# Designing a minibinder against a bacterial Dabb family protein

Target sequence: MSTTEKKPVEHLVILRWKSTASESAKKDAEEAIASLPKQIPGIDAYVGGRQNSPEAPGRGWDFGFRMTFRDIESRDVYLTHPVHVDVKTRFIEPIMDAAVVFDFEH

Starting binder: NQQQEEEKKLLRAIARILKKIMNALAPLITAVLKILHIMKKSNSEEKKELEEIKNELSEMWDAAARLYQRVKRRLQQ

Computed backbone of the complex, before any changes:
């Protein structure tokens, strides 16, 4: 196995909330997600925001975010990090209808 | 060779122990996070102390995870 080149990973997530989700629950989830970079080492960058594209067809996605990890190892650690799991189970999963996850190295 | 196989056996044991440490820390962190959620409107010294405890437990989990990944990388060599 080649050993040394570390390629950043972009972790892209697009979420659709349940139609029953309250605005306060959506805001709480968005804030909890945005708080992850200061709590979990290895997240080099974060941006997130609500859907605002005039090109979005039909009923679609509500909120999206991108996290940049310095390498695959950092991304893998994040996936099982207890703080991330807490945000996912307590804030996201109760109000989530669907998610798309797309990760790539560069 | 025999030395390399013995090193790998020890590294696998170290990795198992590191994973056990992470698995023990995870429910502790989760428990403190649940308490902090109950206290979310509080500004008490108790809340501040619990936030510090959560941060220290999380740092321990983070350190164990970094060591686990270093050991796993060595096993792949």
């Amino acid at each position: 196995m080649s050993t040394t080149e570390k390629k950043p990973v972009e972790h892209l997530v697009i979420l659709r909330w349940k139609s029953t989700a309250s605005e306060s629950a959506k805001k709480d989830a968005e804030e909890a997600i945005a708080s992850l970079p200061k709590q979990i080492p290895g997240i080099d960058a974060y941006v997130g925001g609500r859907q605002n594209s005039p090109e979005a067809p039909g009923r679609g996605w509500d909120f999206g975010f991108r996290m940049t990890f310095r390498d695959i190892e950092s991304r893998d650690v994040y996936l099982t990090h207890p703080v991330h799991v807490d945000v996912k189970t307590r804030f996201i999963e109760p109000i989530m209808d669907a998610a798309v996850v797309f990760d790539f190295e560069h | 060779n025999q030395q390399q196989e013995e090193e790998k056996k020890l590294l696998r044991a170290i990795a198992r122990i590191l994973k056990k440490i992470m698995n023990a820390l995870a429910p502790l962190i989760t428990a403190v996070l649940k308490i902090l959620h109950i206290m979310k409107k509080s500004n008490s010294e108790e809340k501040k102390e619990l936030e510090e405890i959560k941060n220290e437990l999380s740092e321990m989990w983070d350190a164990a995870a970094r060591l686990y990944q270093r050991v796993k990388r060595r096993l792949q060599q």

Every structure and binding outcome here is a computer prediction, not a measurement.

## The helix faces along target residues 73 to 90

Problem: Binder Ala65 rests on target Val77, Arg66 has no steady partner, and Arg73 forms a salt bridge with target Glu73 near the like-charged target Lys6. What do Ala65Glu, Arg66Ile and Arg73Tyr do?

Solution: Computed binding goes down, and the mutant cannot be placed reliably. Glutamate may be a poor neighbor for nonpolar valine.

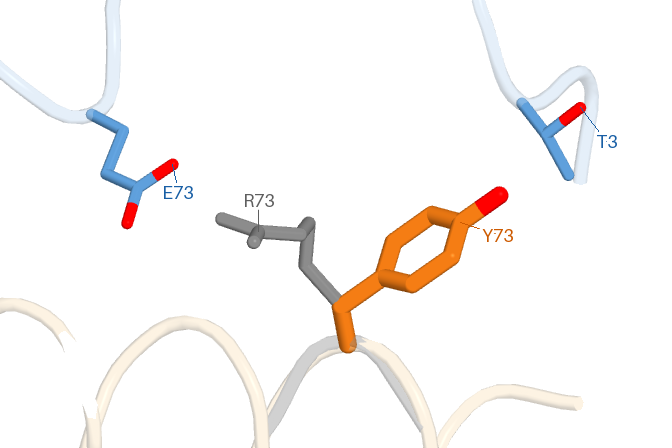
Arg73Tyr is overlaid on the earlier pose near target Thr3 and Glu73, with the old side chain gray, the new one orange and target residues blue. In every panel, a dashed line is a polar contact in that particular model; the text goes by what most predictions agree on, which may be fewer bonds.

Problem: Binder Leu33 lies against target Asp86, and Gln69 against target Glu73 and Val77. How do Leu33Ile and Gln69Gly fare?

Solution: The mutant underperforms in silico, with an uncertain pose. Glycine removes a contacting side chain and may loosen helix 2.

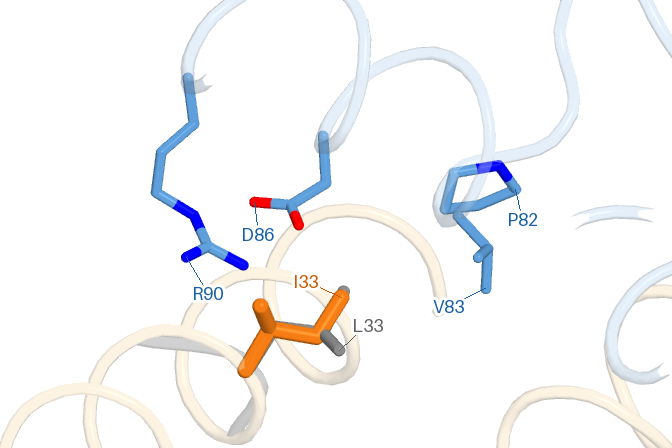
Leu33Ile is overlaid on the earlier pose near target Pro82, Val83, Asp86 and Arg90.

Problem: Binder Ile29 touches target Pro82, while Trp61 covers target Val77, Thr80, His81 and Pro82. What follows from Ile29Tyr, Trp61Glu and Gln69Tyr?

Solution: Binding is less likely, by the model, and no dependable complex emerges. Glutamate probably cannot replace the broad tryptophan ring.

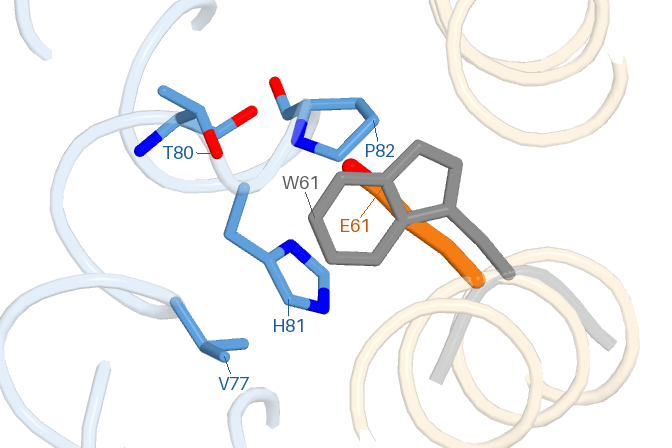
Trp61Glu is overlaid on the earlier pose near target Val77, Thr80, His81 and Pro82.

Problem: Binder Lys54 hydrogen-bonds to target Gln39, and Ser58 grazes target Gln39, His81 and Val83. What happens with Ile29Arg, beside target Pro82, plus Lys54Arg and Ser58Ala?

Solution: The combination is computed to be unfavorable, and its placement is unclear. A charge against proline or the lost serine hydroxyl could be responsible.

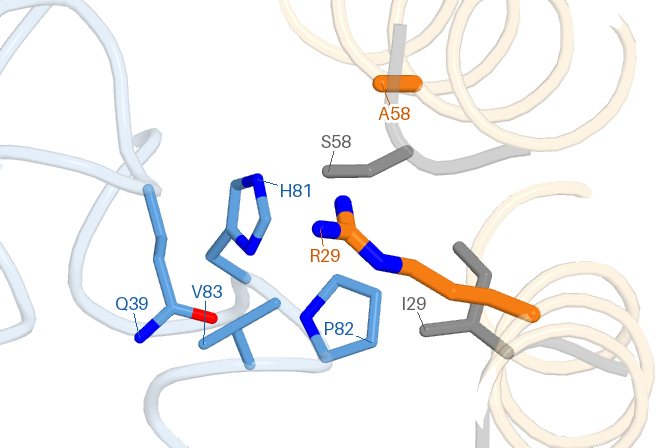
Ile29Arg and Ser58Ala appear with target Gln39, His81, Pro82 and Val83.

Problem: Binder His37 leans on target Arg90 and hydrogen-bonds to it. What if His37Phe joins Leu33Met and Ala65Val, beside target Asp86 and Val77 respectively?

Solution: Computed binding falls, with no trustworthy pose. Phenylalanine cannot keep that hydrogen bond, and perhaps nothing compensates.

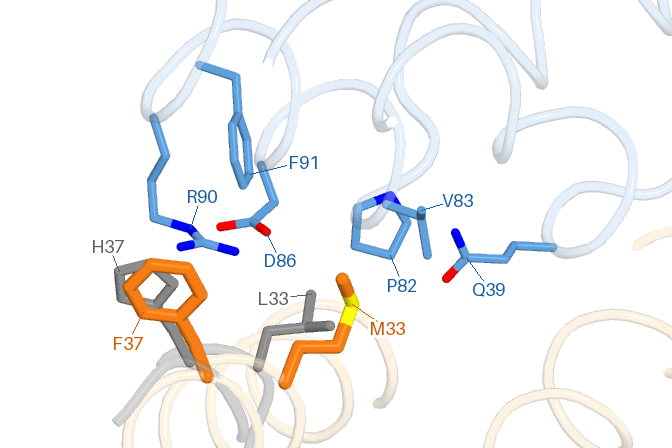
Leu33Met and His37Phe appear near target Gln39, Val83, Asp86, Arg90 and Phe91.

Problem: Binder Lys54, Ala65 and Arg73 meet target Gln39, Val77 and Glu73 respectively. How do Lys54Met, Ala65Leu and Arg73Tyr perform?

Solution: They underperform in silico, leaving the docking unresolved. Every larger residue tried at 65 belongs to a losing mutant, so space there may be tight.

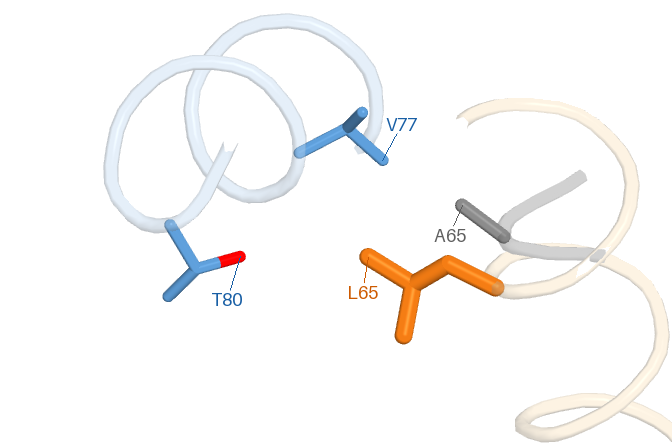
Ala65Leu appears with target Val77 and Thr80.

Problem: Binder Ala26 brushes target Pro82, which Ile29 contacts more fully. What comes of Ala26Leu with Ile29Gly?

Solution: This mutant is less likely to bind, by the model, and has no settled position. Leucine may crowd the proline, or glycine may weaken helix 1.

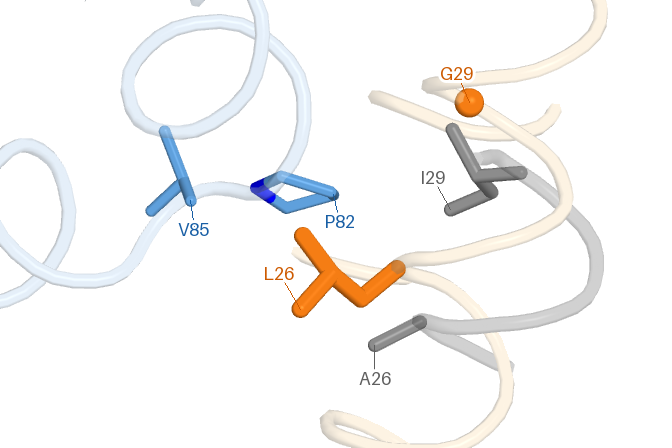
Ala26Leu and Ile29Gly appear with target Pro82 and Val85.

Problem: Binder Asp62 touches target Pro41 and hydrogen-bonds to target His81, while Arg70 has no regular partner. What about Ala26Leu, Asp62Tyr and Arg70His?

Solution: Computed binding drops, and the pose is doubtful. Tyrosine may be too bulky here, although Ala26Leu could also be the cause.

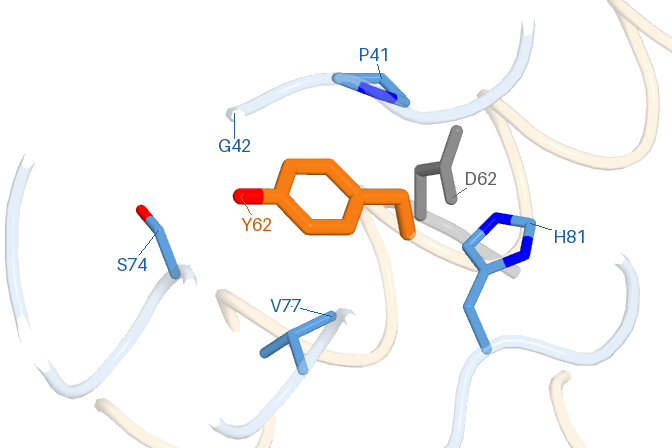
Asp62Tyr appears with target Pro41, Gly42, Ser74, Val77 and His81.

Problem: Binder Leu33 contacts target Asp86, while Lys54 and Ser58 face target Gln39. What do Leu33Tyr, Lys54Ser and Ser58Asp bring?

Solution: The set is computed to be unfavorable, without a reliable arrangement. Serine may be too short to reach Gln39 from position 54.

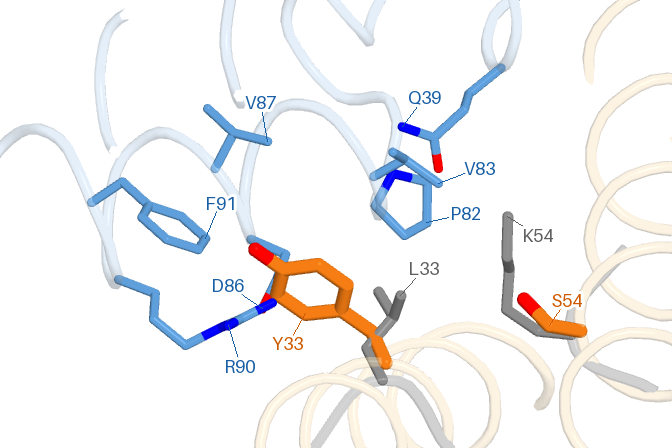
Leu33Tyr and Lys54Ser are overlaid on the earlier pose near target Gln39, Val83, Asp86 and Val87.

Problem: Binder Ala26 and Leu33 lie by target Pro82 and Asp86, and Arg70 lacks a stable contact. How do Ala26Leu, Leu33Pro and Arg70Lys fare?

Solution: The mutant underperforms in silico and cannot be docked with confidence. Proline probably disrupts helix 1. The starting binder remains the running best.

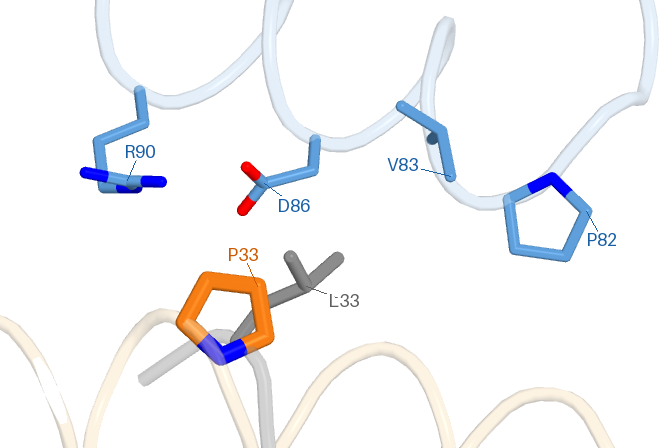
Leu33Pro is overlaid on the earlier pose near target Pro82, Val83, Asp86 and Arg90.

## The surface around target Gln39 and His81

Problem: Binder Asp62 meets target Pro41 and His81, and Arg73 pairs with target Glu73. What do Asp62Thr and Arg73Tyr do?

Solution: Computed binding goes up, making this the running best. Thr62 keeps the aspartate's contacts, while Tyr73 has no steady partner. Binder Ser58 gains hydrogen bonds to target His81 and the Gln39 backbone, though Trp61 leaves target Val77. A small, neutral residue at 62 may let helix 2 seat better, but neither substitution is tested alone.

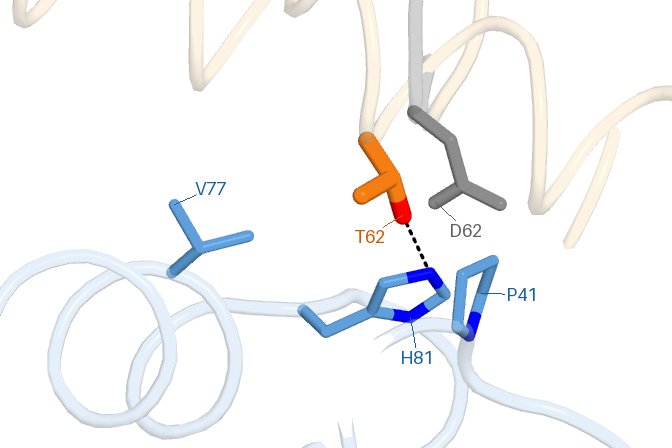
Asp62Thr appears with target Pro41, Val77 and His81.

Problem: In the running best, binder Thr30 has no consistent contact, Leu33 touches target Val83 and Asp86, and His37 bonds to target Arg90. What follows from Thr30Val, Leu33Phe and His37Trp?

Solution: The mutant is far more likely to bind, by the model, and becomes the running best. Val30 rests on target Pro82 and Asp86, Phe33 on target Gln39, Val83 and Val87, and Trp37 on target Glu31, Ala32 and Phe91. Binder Lys40 gains a salt bridge to target Glu31, and Lys34 settles against the like-charged target Arg90. Burying more nonpolar surface probably outweighs losing the Ile29 contact with target Pro82 and some hydrogen bonding to target His81.

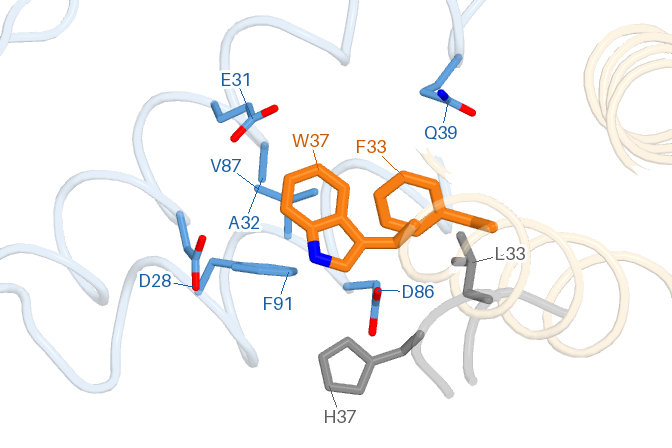
Leu33Phe and His37Trp appear with target Glu31, Ala32, Gln39, Val87 and Phe91.

Problem: Binder Ile29 now only skims target His81, Pro82 and Val83. Lys40, in the loop, pairs with target Glu31, and Lys54 bonds to target Gln39 and the Lys38 backbone. How do Ile29Thr, Lys40Arg and Lys54Tyr perform?

Solution: They outperform the running best in silico and are carried forward. Thr29 stays peripheral, while Arg40 bridges target Asp28 and Glu31. Tyr54 lies on target Gln39 and Val83 and hydrogen-bonds to the Gln39 backbone. Binder Glu51 gains a salt bridge to target Lys38, though Thr62 and Arg66 lose contact with target Val77 and Glu73. Better charge pairing and the added ring plausibly both help.

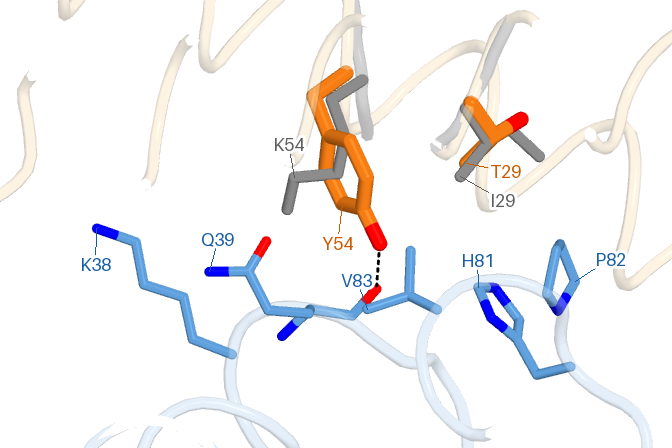
Lys54Tyr and Ile29Thr appear with target Lys38, Gln39, His81, Pro82 and Val83.

## The center and rim of the interface

Problem: Binder Phe33 covers target Gln39, Val83 and Val87, and Glu51 pairs with target Lys38. What happens with Phe33Ala and Glu51Ile?

Solution: Computed binding goes down. Ala33 reaches only Val83 and Ile51 finds no partner, although binder Arg66 regains target Glu73. Both the lost ring and the lost salt bridge may contribute.

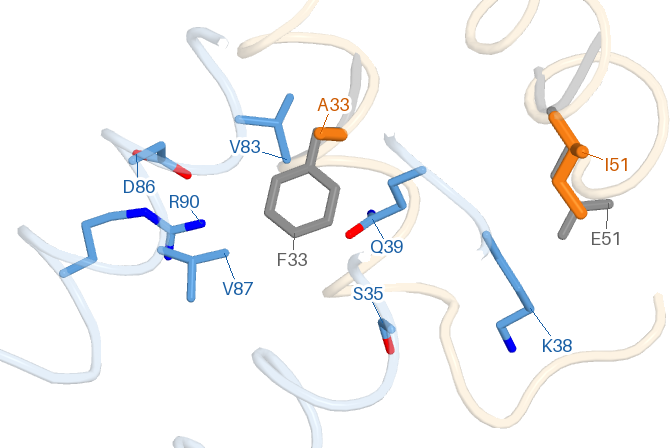
Phe33Ala and Glu51Ile appear with target Lys38, Gln39, Val83 and Val87.

Problem: Binder Glu56 and Val71 make no lasting target contact, and Gln69 grazes target Glu73, Asp76 and Val77. What do Glu56Lys, Gln69Val and Val71Ile bring?

Solution: Computed binding is about the same, so the running best stays. Lys56 and Ile71 remain unengaged, and Val69 is still marginal. Binder Arg66 and Arg70 pick up target Ser74 and Glu73, while Glu59 leaves target Pro41. The substituted positions seem to carry little of the interface.

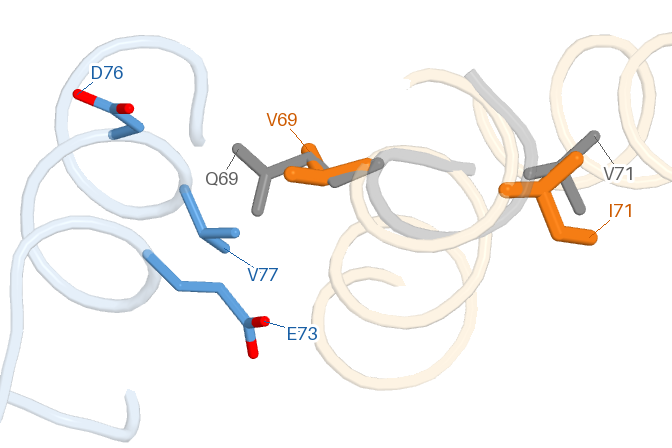
Gln69Val and Val71Ile appear with target Glu73, Asp76 and Val77.

Problem: Binder Asn55 brushes target Lys38, and Ser58 hydrogen-bonds to target His81 and the Gln39 backbone. What if Asn55Gln and Ser58Ala accompany Phe33Leu, over target Val83 and Val87?

Solution: The mutant is far less likely to bind, by the model, and its pose becomes unreliable. Leucine offers less surface than phenylalanine, and alanine lacks serine's hydroxyl. Since the even smaller Ala33 costs less, Ser58Ala may account for much of the drop.

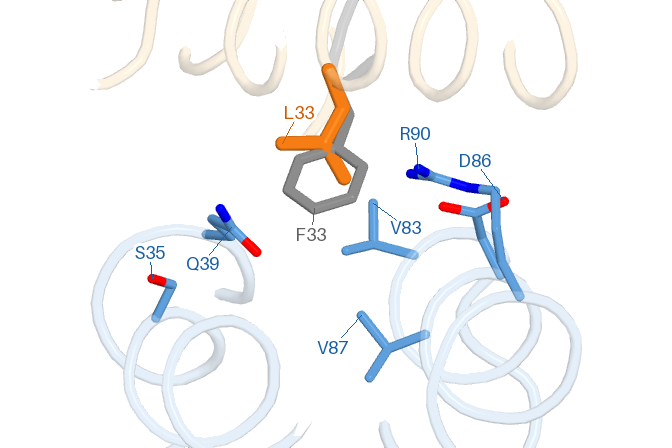
Phe33Leu appears with target Gln39, Val83, Asp86 and Val87.

Problem: Binder Phe33 and Tyr54 both lie on target Gln39 and Val83, while Arg66 skims target Pro41, Gly42, Glu73 and Val77. How do Phe33Asn, Tyr54Lys and Arg66Ile fare?

Solution: They are computed to be strongly unfavorable. Asn33 hydrogen-bonds to target Asp86, Lys54 keeps only Gln39, and Ile66 touches Glu73. Binder Glu51 and Glu59 lose target Lys38 and Pro41, while Thr62 and Arg70 gain target His81 and Glu73. These new contacts apparently cannot replace the rings over the target's valines.

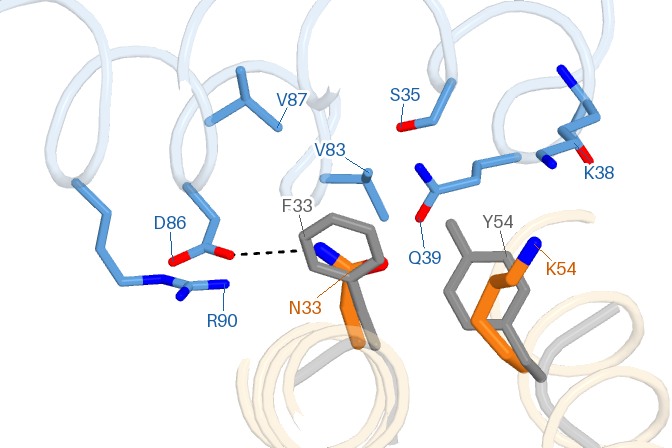
Phe33Asn and Tyr54Lys appear with target Lys38, Gln39, Val83, Asp86 and Val87.

## The whole interface

The best design carries Ile29Thr, Thr30Val, Leu33Phe, His37Trp, Lys40Arg, Lys54Tyr, Asp62Thr and Arg73Tyr. It far outperforms the starting binder in silico, with a confidently predicted interface.

Final binder: NQQQEEEKKLLRAIARILKKIMNALAPLTVAVFKILWIMRKSNSEEKKELEEIYNELSEMWTAAARLYQRVKYRLQQ

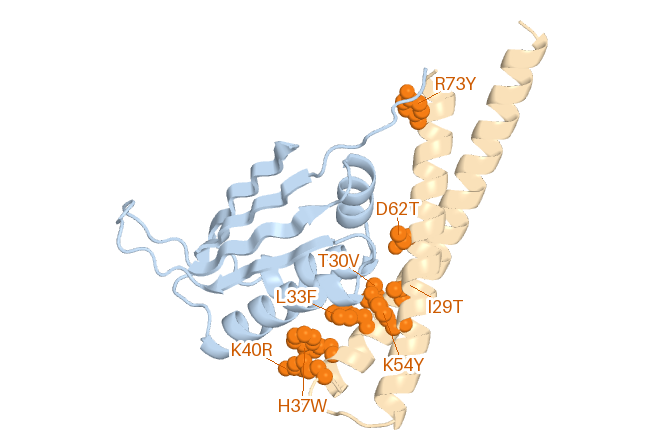
The final complex shows the target in pale blue and the binder in pale orange, with side chains that differ from the start as orange spheres.

The predictions favor an aromatic core: binder Phe33 and Tyr54 over target Gln39 and Val83, Trp37 against target Ala32 and Phe91, and Trp61 on target Thr80, His81 and Pro82. Smaller binder residues fit around it, with Ala26 and Val30 on target Pro82, Thr62 on target Pro41 and Ala65 on target Val77. Binder Ser58 supplies a hydroxyl near target His81 and the Gln39 backbone. At the rim, binder Arg40 complements target Asp28 and Glu31, Glu51 complements target Lys38, and Arg70 complements target Glu73.

Because the substitutions come in groups, the cautions are inferences. The predictions favor keeping the rings at binder positions 33, 54 and 61 and the hydroxyl at 58, and avoiding bulk at 26, 62 and 65 and glycine or proline within the helices.